# A nanobody against a fungal peptidylprolyl isomerase

The starting design is a nanobody that rests all three of its binding loops, CDR1, CDR2 and CDR3, on a peptidylprolyl isomerase from Ascomycota. All structures and changes in binding described here come from computation, not experiment.

Target sequence: MGVTKQLISPGNGTDKPKQGDTITMEYTGTLYDANAPDNKGKQFDSSVGRGDFQTKIGVGQVIRGWDEGVLSADGGMTLGEKCRLTITGDYAYGSRGFPGLIPPNATLVFDVQLKGINSKMM

Starting design: QGQLVESGGGLVQPGGSLRLSCADAGDLFGSNVLAWYRQAPGKERELVARIYTFGSTYYADFVKGRFTISRDNAKSTLYLQMNSLKPEDTAMYYCARGHLLTVDEDYWGQGTRVTVSA

Structure prediction before any mutation:
């Protein structure tokens, strides 16, 4: 499995993004660490304090684990939902990684909140 | 079609220094990955240095200790301070910007030429 989802806080249960939608996300990304609480190791990126991240979803504009985690995992996210996505390297940055920050083939943990779908905000 | 403009290249003697600049007409603050690449004649483009939003940096093995990447958010400018230059540093130097989450958002300019020779 390339991505697994753990629910942190439910969304509204009805509004789900579709392929091609622009989503607004708050996120914090960490390296997977089996010995860390919640498997959250060293943080490599976060939108917190920088403004929410907007992207088209389901079109390969972001890493595959986000496309599938948002749209499909456990029936897909709904507006307002917070979840933890654990994403294997092949669904993330692969053998390339990001030198100095993300090792090759690293498994990643993203805590995310879906704050908007197109113009509809939580 | 980058909106990035590199400058500061030129001819310099071995052991000399240059400071490359990269100005972004767009929003440099929105990028969380900024980098310098270079391409020598007949060779593949290669990463020189990278700086991430939270201050972490990466340098290719061949440049550690001689080059320093930095950014000035107030001026929307990325820099590469190049010291102790060697003939093998001769190349076209490109700045680039992107976002960690996006797969294909590497923007870069037309480059600035650095020539290191006596």
């Amino acid at each position: 499995m390339g991505v697994t989802k753990q629910l942190i806080s439910p969304g509204n249960g009805t509004d789900k993004p579709k392929q091609g939608d622009t989503i607004t996300m708050e996120y914090t990304g960490t390296l997977y660490d089996a010995n860390a609480p919640d498997n959250k190791g060293k943080q490599f990126d976060s939108s917190v304090g920088r403004g929410d991240f907007q992207t088209k979803i389901g079109v390969g504009q972001v890493i595959r684990g986000w496309d599938e985690g948002v749209l499909s995992a456990d029936g897909g996210m709904t507006l307002g939902e917070k979840c933890r996505l654990t994403i294997t390297g092949d669904y993330a940055y692969g053998s390339r990684g990001f030198p100095g920050l993300i090792p090759p083939n690293a498994t990643l943990v993203f805590d995310v909140q879906l704050k908007g779908i197109n113009s509809k905000m939580m | 079609q980058g909106q990035l403009v590199e400058s500061g290249g030129g001819l310099v003697q071995p052991g000399g220094s240059l400071r490359l600049s990269c100005a972004d007409a767009g929003d440099l603050f929105g990028s969380n990955v900024l980098a310098w690449y270079r391409q020598a004649p007949g060779k593949e483009r290669e990463l020189v240095a990278r700086i991430y939003t939270f201050g972490s940096t990466y340098y290719a093995d061949f440049v550690k200790g001689r080059f320093t990447i930095s950014r000035d958010n107030a001026k929307s400018t990325l820099y590469l301070q190049m010291n102790s230059l060697k003939p093998e540093d001769t190349a076209m130097y490109y700045c680039a910007r992107g976002h960690l989450l996006t797969v294909d958002e590497d923007y870069w300019g037309q480059g600035t030429r650095v020539t290191v020779s006596a």

Residues are numbered sequentially along each chain, not by an antibody scheme. In CDR3, binder L101 sits in a pocket lined by target Y27, F53, I63, W66 and F110, while the loop's backbone hydrogen-bonds to target Q61, I63 and Y93. CDR2 spans the target's F98–L101 loop and its F44–D45 strand, which CDR1 also reaches.

All edits are to the binder. Each candidate is compared with the current lead, the best design so far, which is initially the starting design.

## CDR2 and the target's F98–L101 loop

Problem: Binder Y52 and L100 both lie against target F98 and L101. Y52 also hydrogen-bonds to the backbone of target P99, and L100 meets target D45 and Y93. What does Y52→W/L100→I do?

Solution: The pair is predicted to impair binding and is dropped. No reliable placement emerges, so a poor fit of the larger ring or of the β-branched isoleucine is only a guess.

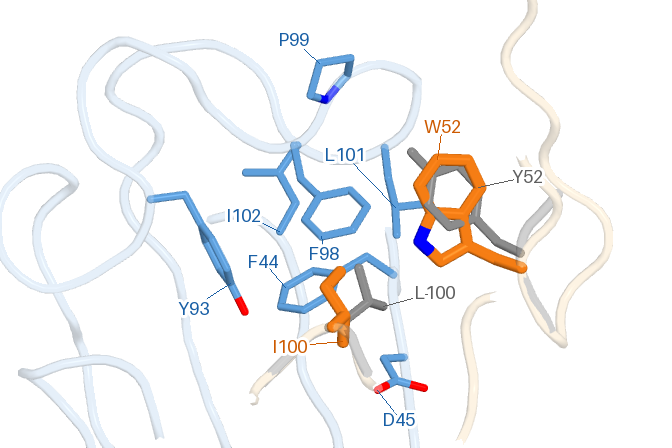
Y52→W/L100→I near target Y93, F98, P99 and L101, with old side chains gray, new ones orange and target residues blue. These views use one predicted model apiece and draw its polar contacts as dashes; the description keeps to bonds found in a majority of the models.

Problem: Binder Y58 rests on target P99, while binder E105 has no lasting contact. How does Y58→R/E105→S fare?

Solution: The calculation disfavors it and leaves its geometry uncertain. Losing an aromatic face against proline could matter, but the edits cannot be separated.

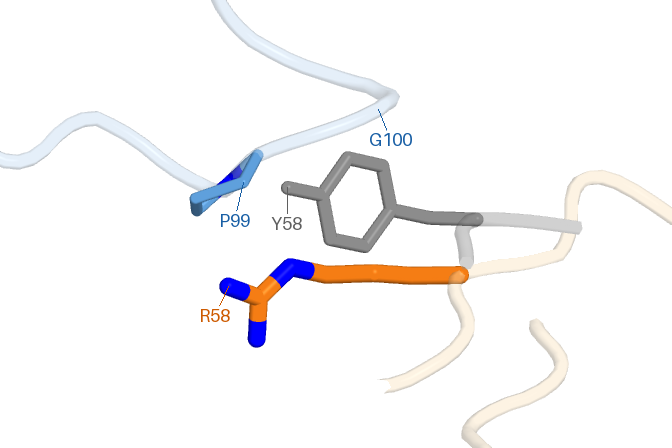
Y58→R beside target P99 and G100.

Problem: Binder F54 covers target F44 and D45, and binder Y58 covers target P99. What follows from F54→L/Y58→D?

Solution: The complex is predicted to be strongly destabilized, and no dependable structure shows why. One possible cost is placing a charged aspartate against the nonpolar proline ring.

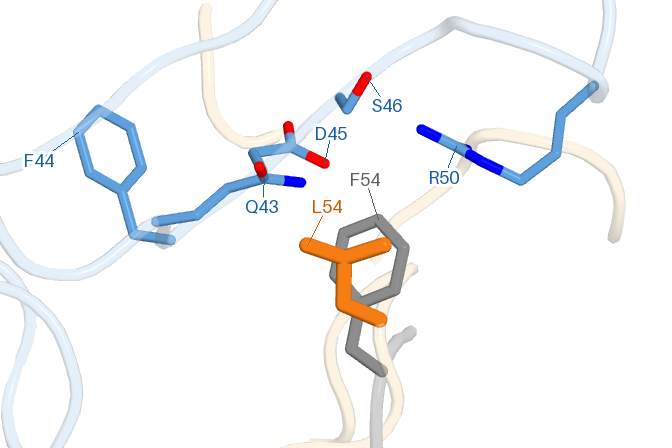
F54→L with target Q43, F44, D45, S46 and R50.

Problem: Y58→F removes only the hydroxyl from the ring on target P99. Does it matter?

Solution: Predicted binding is about the same, and the current lead keeps Y58. Phenylalanine still lies on target P99, which suggests that the hydroxyl adds little.

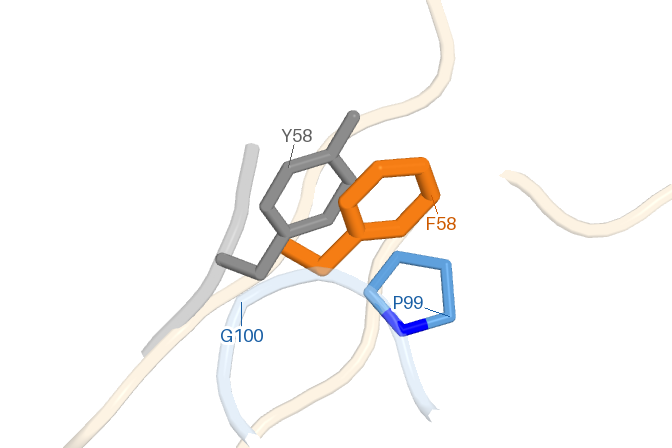
Y58→F next to target P99 and G100.

Problem: Y52→F/Y58→D alters both tyrosines that meet target P99, the first through a hydrogen bond and the second through packing. What is the effect?

Solution: This candidate is predicted to impair binding. Binder F52 still touches target F98 and L101 but loses the hydrogen bond, and binder D58 stays against target P99. Binder L100 gains target F44 and Y93 as packing partners, while binder V103 leaves target V62. Either the missing bond or the missing ring could be responsible.

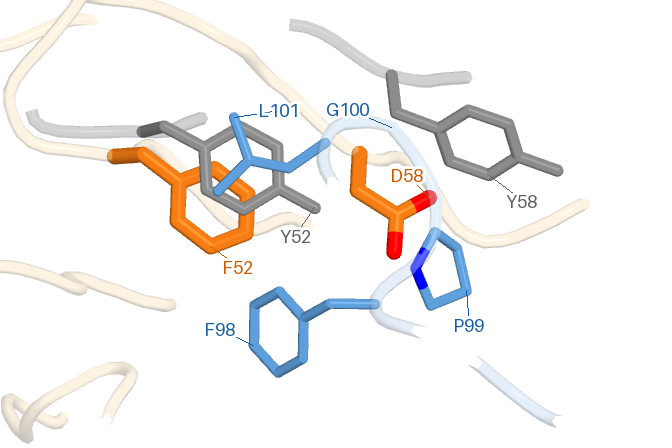
Y52→F/Y58→D along target F98, P99, G100 and L101.

## The pocket and its rim

Problem: Binder T53 touches target R50, binder Y58 touches target P99, and binder L101 occupies the pocket. How does T53→D/Y58→F/L101→Y compare?

Solution: It is heavily disfavored by the calculation and cannot be placed with confidence. Since Y58→F alone is neutral, suspicion falls on the other edits; tyrosine may be too large or polar for the pocket.

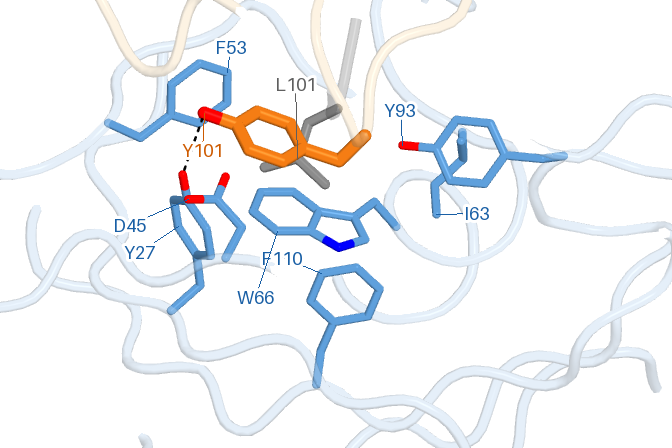
L101→Y among target Y27, F53, I63, W66 and F110.

Problem: Binder N32 hydrogen-bonds to target D45, and binder Y52 to the backbone of target P99. What does N32→H/Y52→F bring?

Solution: The edits are predicted to destabilize the complex. The new contacts are unresolved, though phenylalanine has no hydroxyl to donate a bond and histidine may not match asparagine's geometry.

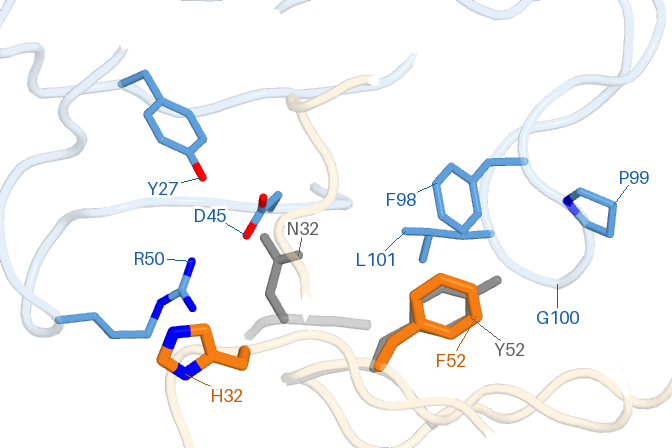
N32→H/Y52→F with target D45, F98, P99 and L101.

Problem: At the pocket's rim, binder T102 leans on target F53. What happens with T102→N?

Solution: The calculation shows no clear preference, so T102 stays. Asparagine only grazes target F53, T55, Q61 and V62, suggesting that close packing here is dispensable.

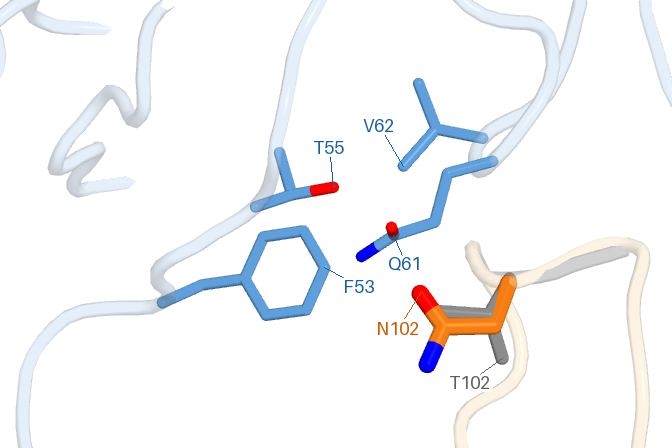
T102→N near target F53, T55, Q61 and V62.

Problem: F54→V/L101→W shrinks the side chain on target F44 and D45 and enlarges the one in the pocket. How does it fare?

Solution: It is predicted to impair binding severely, and its position on the target is unclear. Tryptophan may overfill the pocket, valine may fall short of the strand, or both.

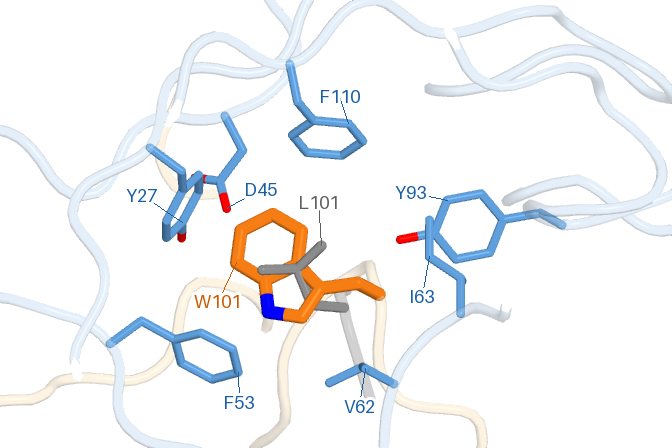
L101→W amid target Y27, F53, I63, Y93 and F110.

Problem: Binder N32 bonds to target D45, binder T53 meets target R50, and binder H99 lies against target Y27 and F53. What comes of N32→W/T53→Y/H99→M?

Solution: A large destabilization is predicted. Adding two bulky rings might crowd the interface, but there is no trustworthy structure to single out a cause.

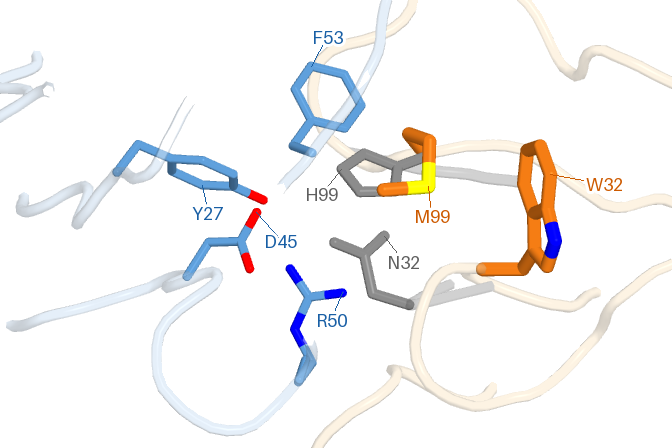
N32→W and H99→M with target Y27, D45, R50 and F53.

Problem: Binder H99 and L101 share target Y27 and F53, while binder V103 lies along target Q61 and V62. What does H99→D/L101→V/V103→S do?

Solution: The calculation disfavors it without settling on an arrangement. All three side chains shrink and so plausibly cover less of the pocket and rim.

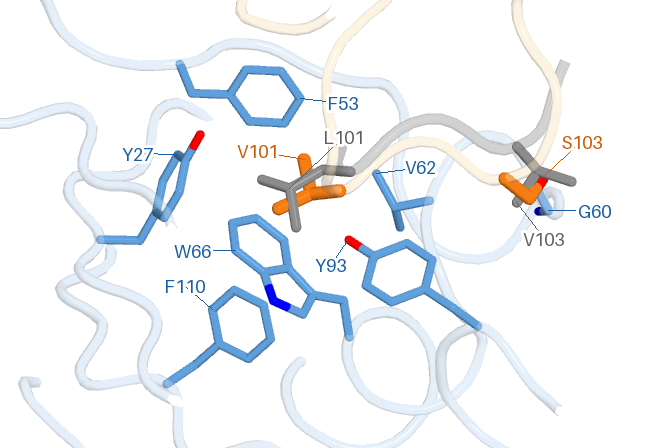
L101→V and V103→S near target Y27, F53, V62, W66 and F110.

## Around target F98 and P99

Problem: Binder R50, in CDR2, lies against target F98. What is the effect of R50→L?

Solution: The edit is predicted to improve binding, and this candidate becomes the current lead. Binder L50 rests on target P99, while binder V103 loses touch with target V62. A compact hydrocarbon probably suits this nonpolar patch better than a charged group that needs water around it.

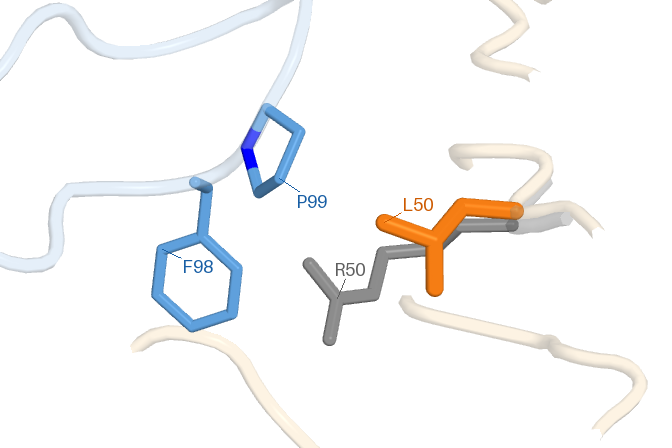
Binder R50→L beside target F98 and P99.

Problem: Binder L50 now touches target P99, and binder Y52 and L100 both touch target F98 and L101. How does L50→I/Y52→I/L100→I compare?

Solution: It is predicted to destabilize the complex. Binder I50 only brushes the loop, and binder I52 keeps target L101 but loses target F98 and the bond to P99. Binder I100 remains well packed, and new contacts appear, including binder V33 on target F98. These apparently fail to offset the looser fit at positions 50 and 52.

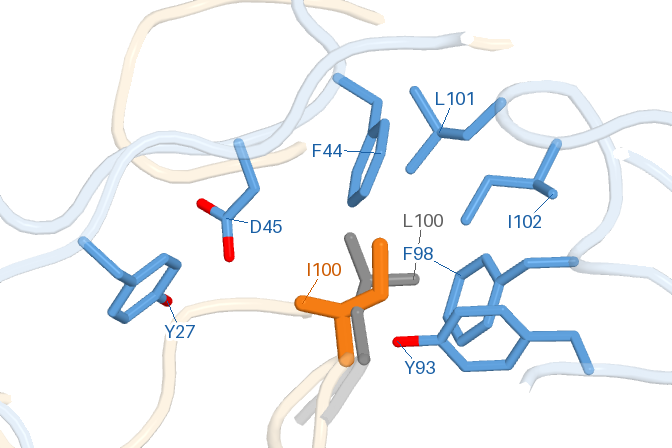
L100→I among target F44, D45, Y93 and F98.

## The periphery and the target's F44–D45 strand

Problem: Binder G30, in CDR1, makes no persistent contact. What does G30→K change?

Solution: Predicted binding hardly shifts, and the current lead stands. The lysine just skims target R50, perhaps too lightly to matter, and binder V103 regains target V62.

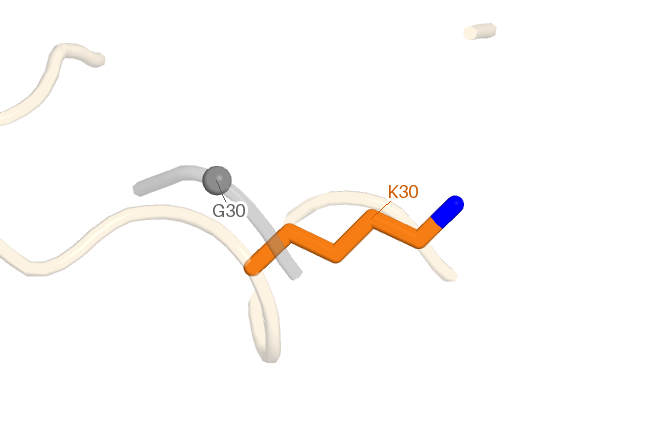
G30→K, with no target residue close enough to be drawn.

Problem: T102→E puts an acid where threonine meets target F53. What results?

Solution: The calculation rates the two about equally, so the candidate is set aside. Glutamate keeps the contact, possibly through its methylene groups, and binder V103 again reaches target V62.

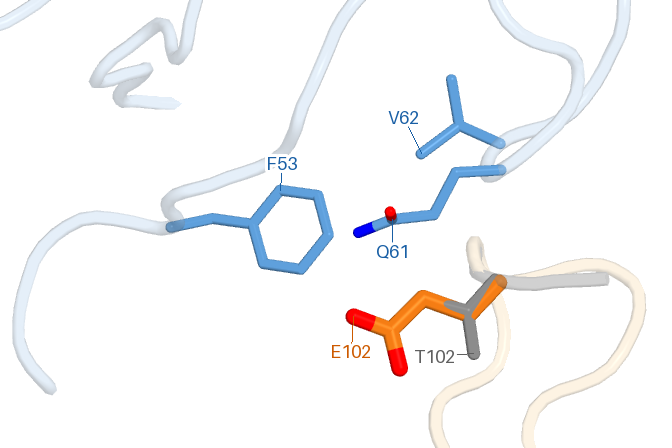
T102→E with target F53, Q61 and V62.

Problem: Binder L28 and G30 have no steady partners, while binder F54 lies on target F44, D45 and S46 in the current lead. How does L28→K/G30→K/F54→L fare?

Solution: Together the edits are predicted to stabilize the complex, and all three are carried forward. Binder K28 grazes target D52, binder K30 bonds to the backbone of target G49 and leans on target R50, and binder L54 covers target Q43, F44 and D45. Target D45 switches its hydrogen bond from binder N32 to binder T53. CDR1 and CDR2 may settle into a better joint fit, but no single edit can take the credit.

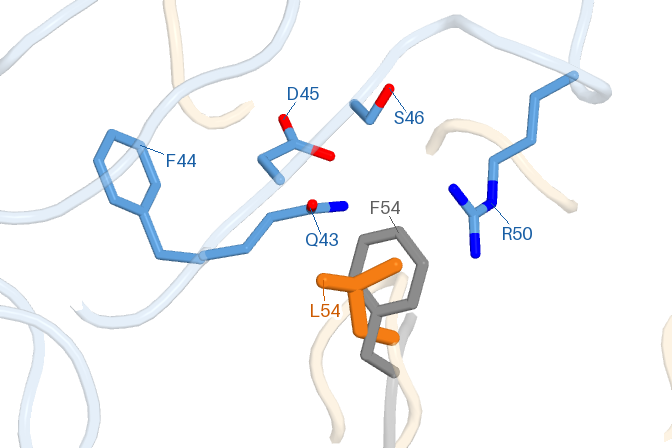
F54→L against target Q43, F44, D45 and S46.

Problem: Binder K30 and Y52 hydrogen-bond to the target backbone at G49 and P99, respectively. What does K30→R/Y52→F do?

Solution: This pair is disfavored by the calculation. Binder R30 keeps its bond but leaves target R50, binder F52 keeps its packing but loses its bond, and binder L50 slips off target P99. Added packing elsewhere seems not to compensate. The hydroxyl is again a suspect, though not an isolated one.

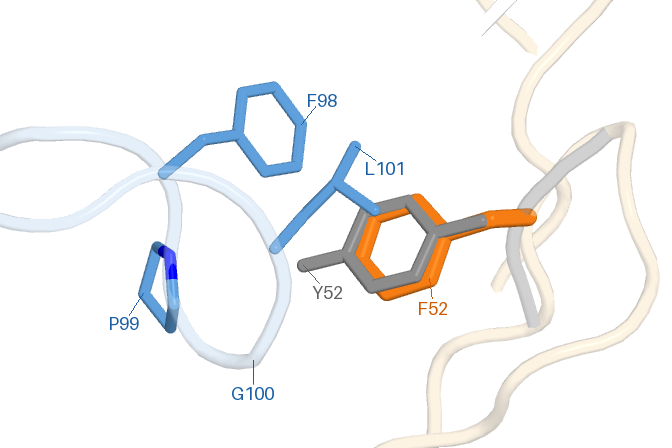
Y52→F beside target F98, P99, G100 and L101.

Problem: Binder Y52 and Y58 both meet target P99, and binder L54 lies across target Q43, F44 and D45. What follows from Y52→F/L54→N/Y58→L?

Solution: Binding is predicted to be greatly impaired, with no clear bound structure. Removing a hydroxyl, a nonpolar side chain and a ring may loosen CDR2 from the loop and strand at once.

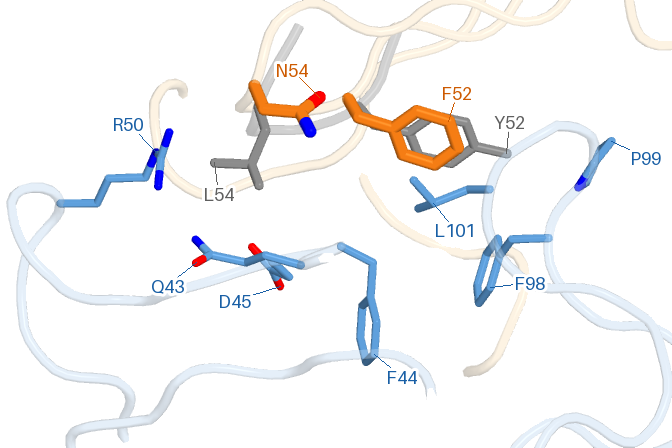
Y52→F and L54→N, laid onto the current lead's pose, near target Q43, F44, D45, F98 and P99.

Problem: Binder T102 touches target F53, while binder D106 has no regular contact. What is the effect of T102→E/D106→M?

Solution: The calculation favors this candidate, which becomes the current lead. Binder E102 stays on target F53, binder M106 finds no lasting partner, and binder L100 adds target F44. These contacts do not clearly explain the gain. T102→E was neutral alone, which hints at D106→M or the combination, but that comparison used an earlier lead.

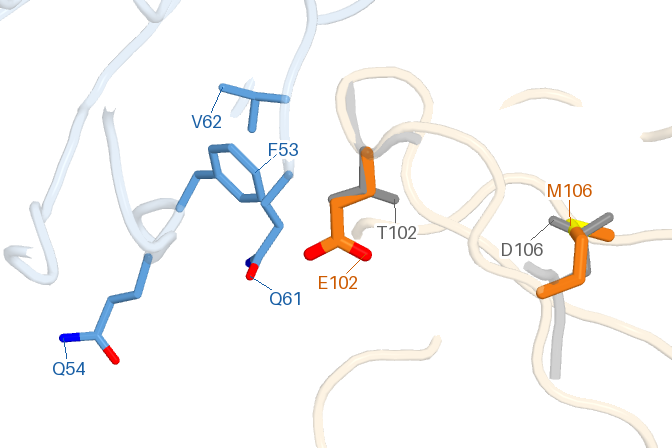
T102→E/D106→M with target F53, Q54, Q61 and V62.

## The whole interface

The best design overall carries L28→K/G30→K/R50→L/F54→L/T102→E/D106→M. It is predicted to bind far better than the starting design, and its interface is modelled with confidence.

Final design: QGQLVESGGGLVQPGGSLRLSCADAGDKFKSNVLAWYRQAPGKERELVALIYTLGSTYYADFVKGRFTISRDNAKSTLYLQMNSLKPEDTAMYYCARGHLLEVDEMYWGQGTRVTVSA

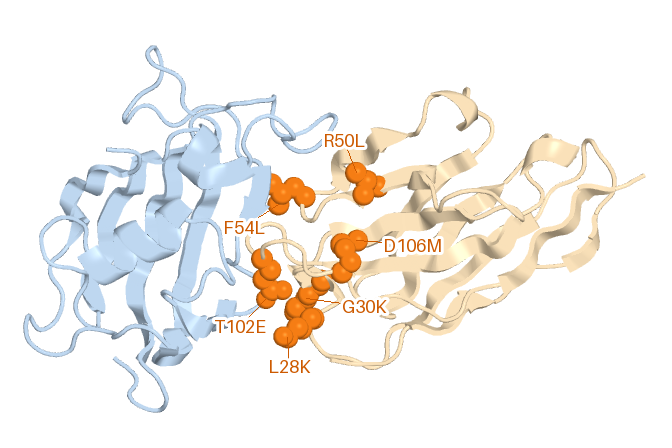
The final complex, with the target pale blue, the binder pale orange and side chains that differ from the start as orange spheres.

In CDR3, the predictions favor keeping binder L101 in the aromatic pocket, binder H99 against target Y27 and F53, and binder L100 on target F44, D45 and F98. The backbones of binder L100, L101 and V103 bond to target Y93, I63 and Q61, respectively. Binder position 102 is permissive, accepting threonine, asparagine or glutamate.

In CDR2, they favor leucine over arginine at binder position 50, the only gain traced to a single edit. They also point to tyrosine at 52, where it both packs and bonds to the backbone of target P99, and to an aromatic ring at 58, with or without a hydroxyl. Along the target strand, binder T53 bonds to target D45, and binder L54 is favored when accompanied by lysines at 28 and 30, although not when paired with Y58→D.

The predictions argue against larger rings or valine at binder position 101, replacing binder Y52 or L100, charge at 58, valine or asparagine at 54, and bulky rings at 32 and 53. Each of these cautions rests on candidates with several edits, so it applies most firmly to the combinations tried.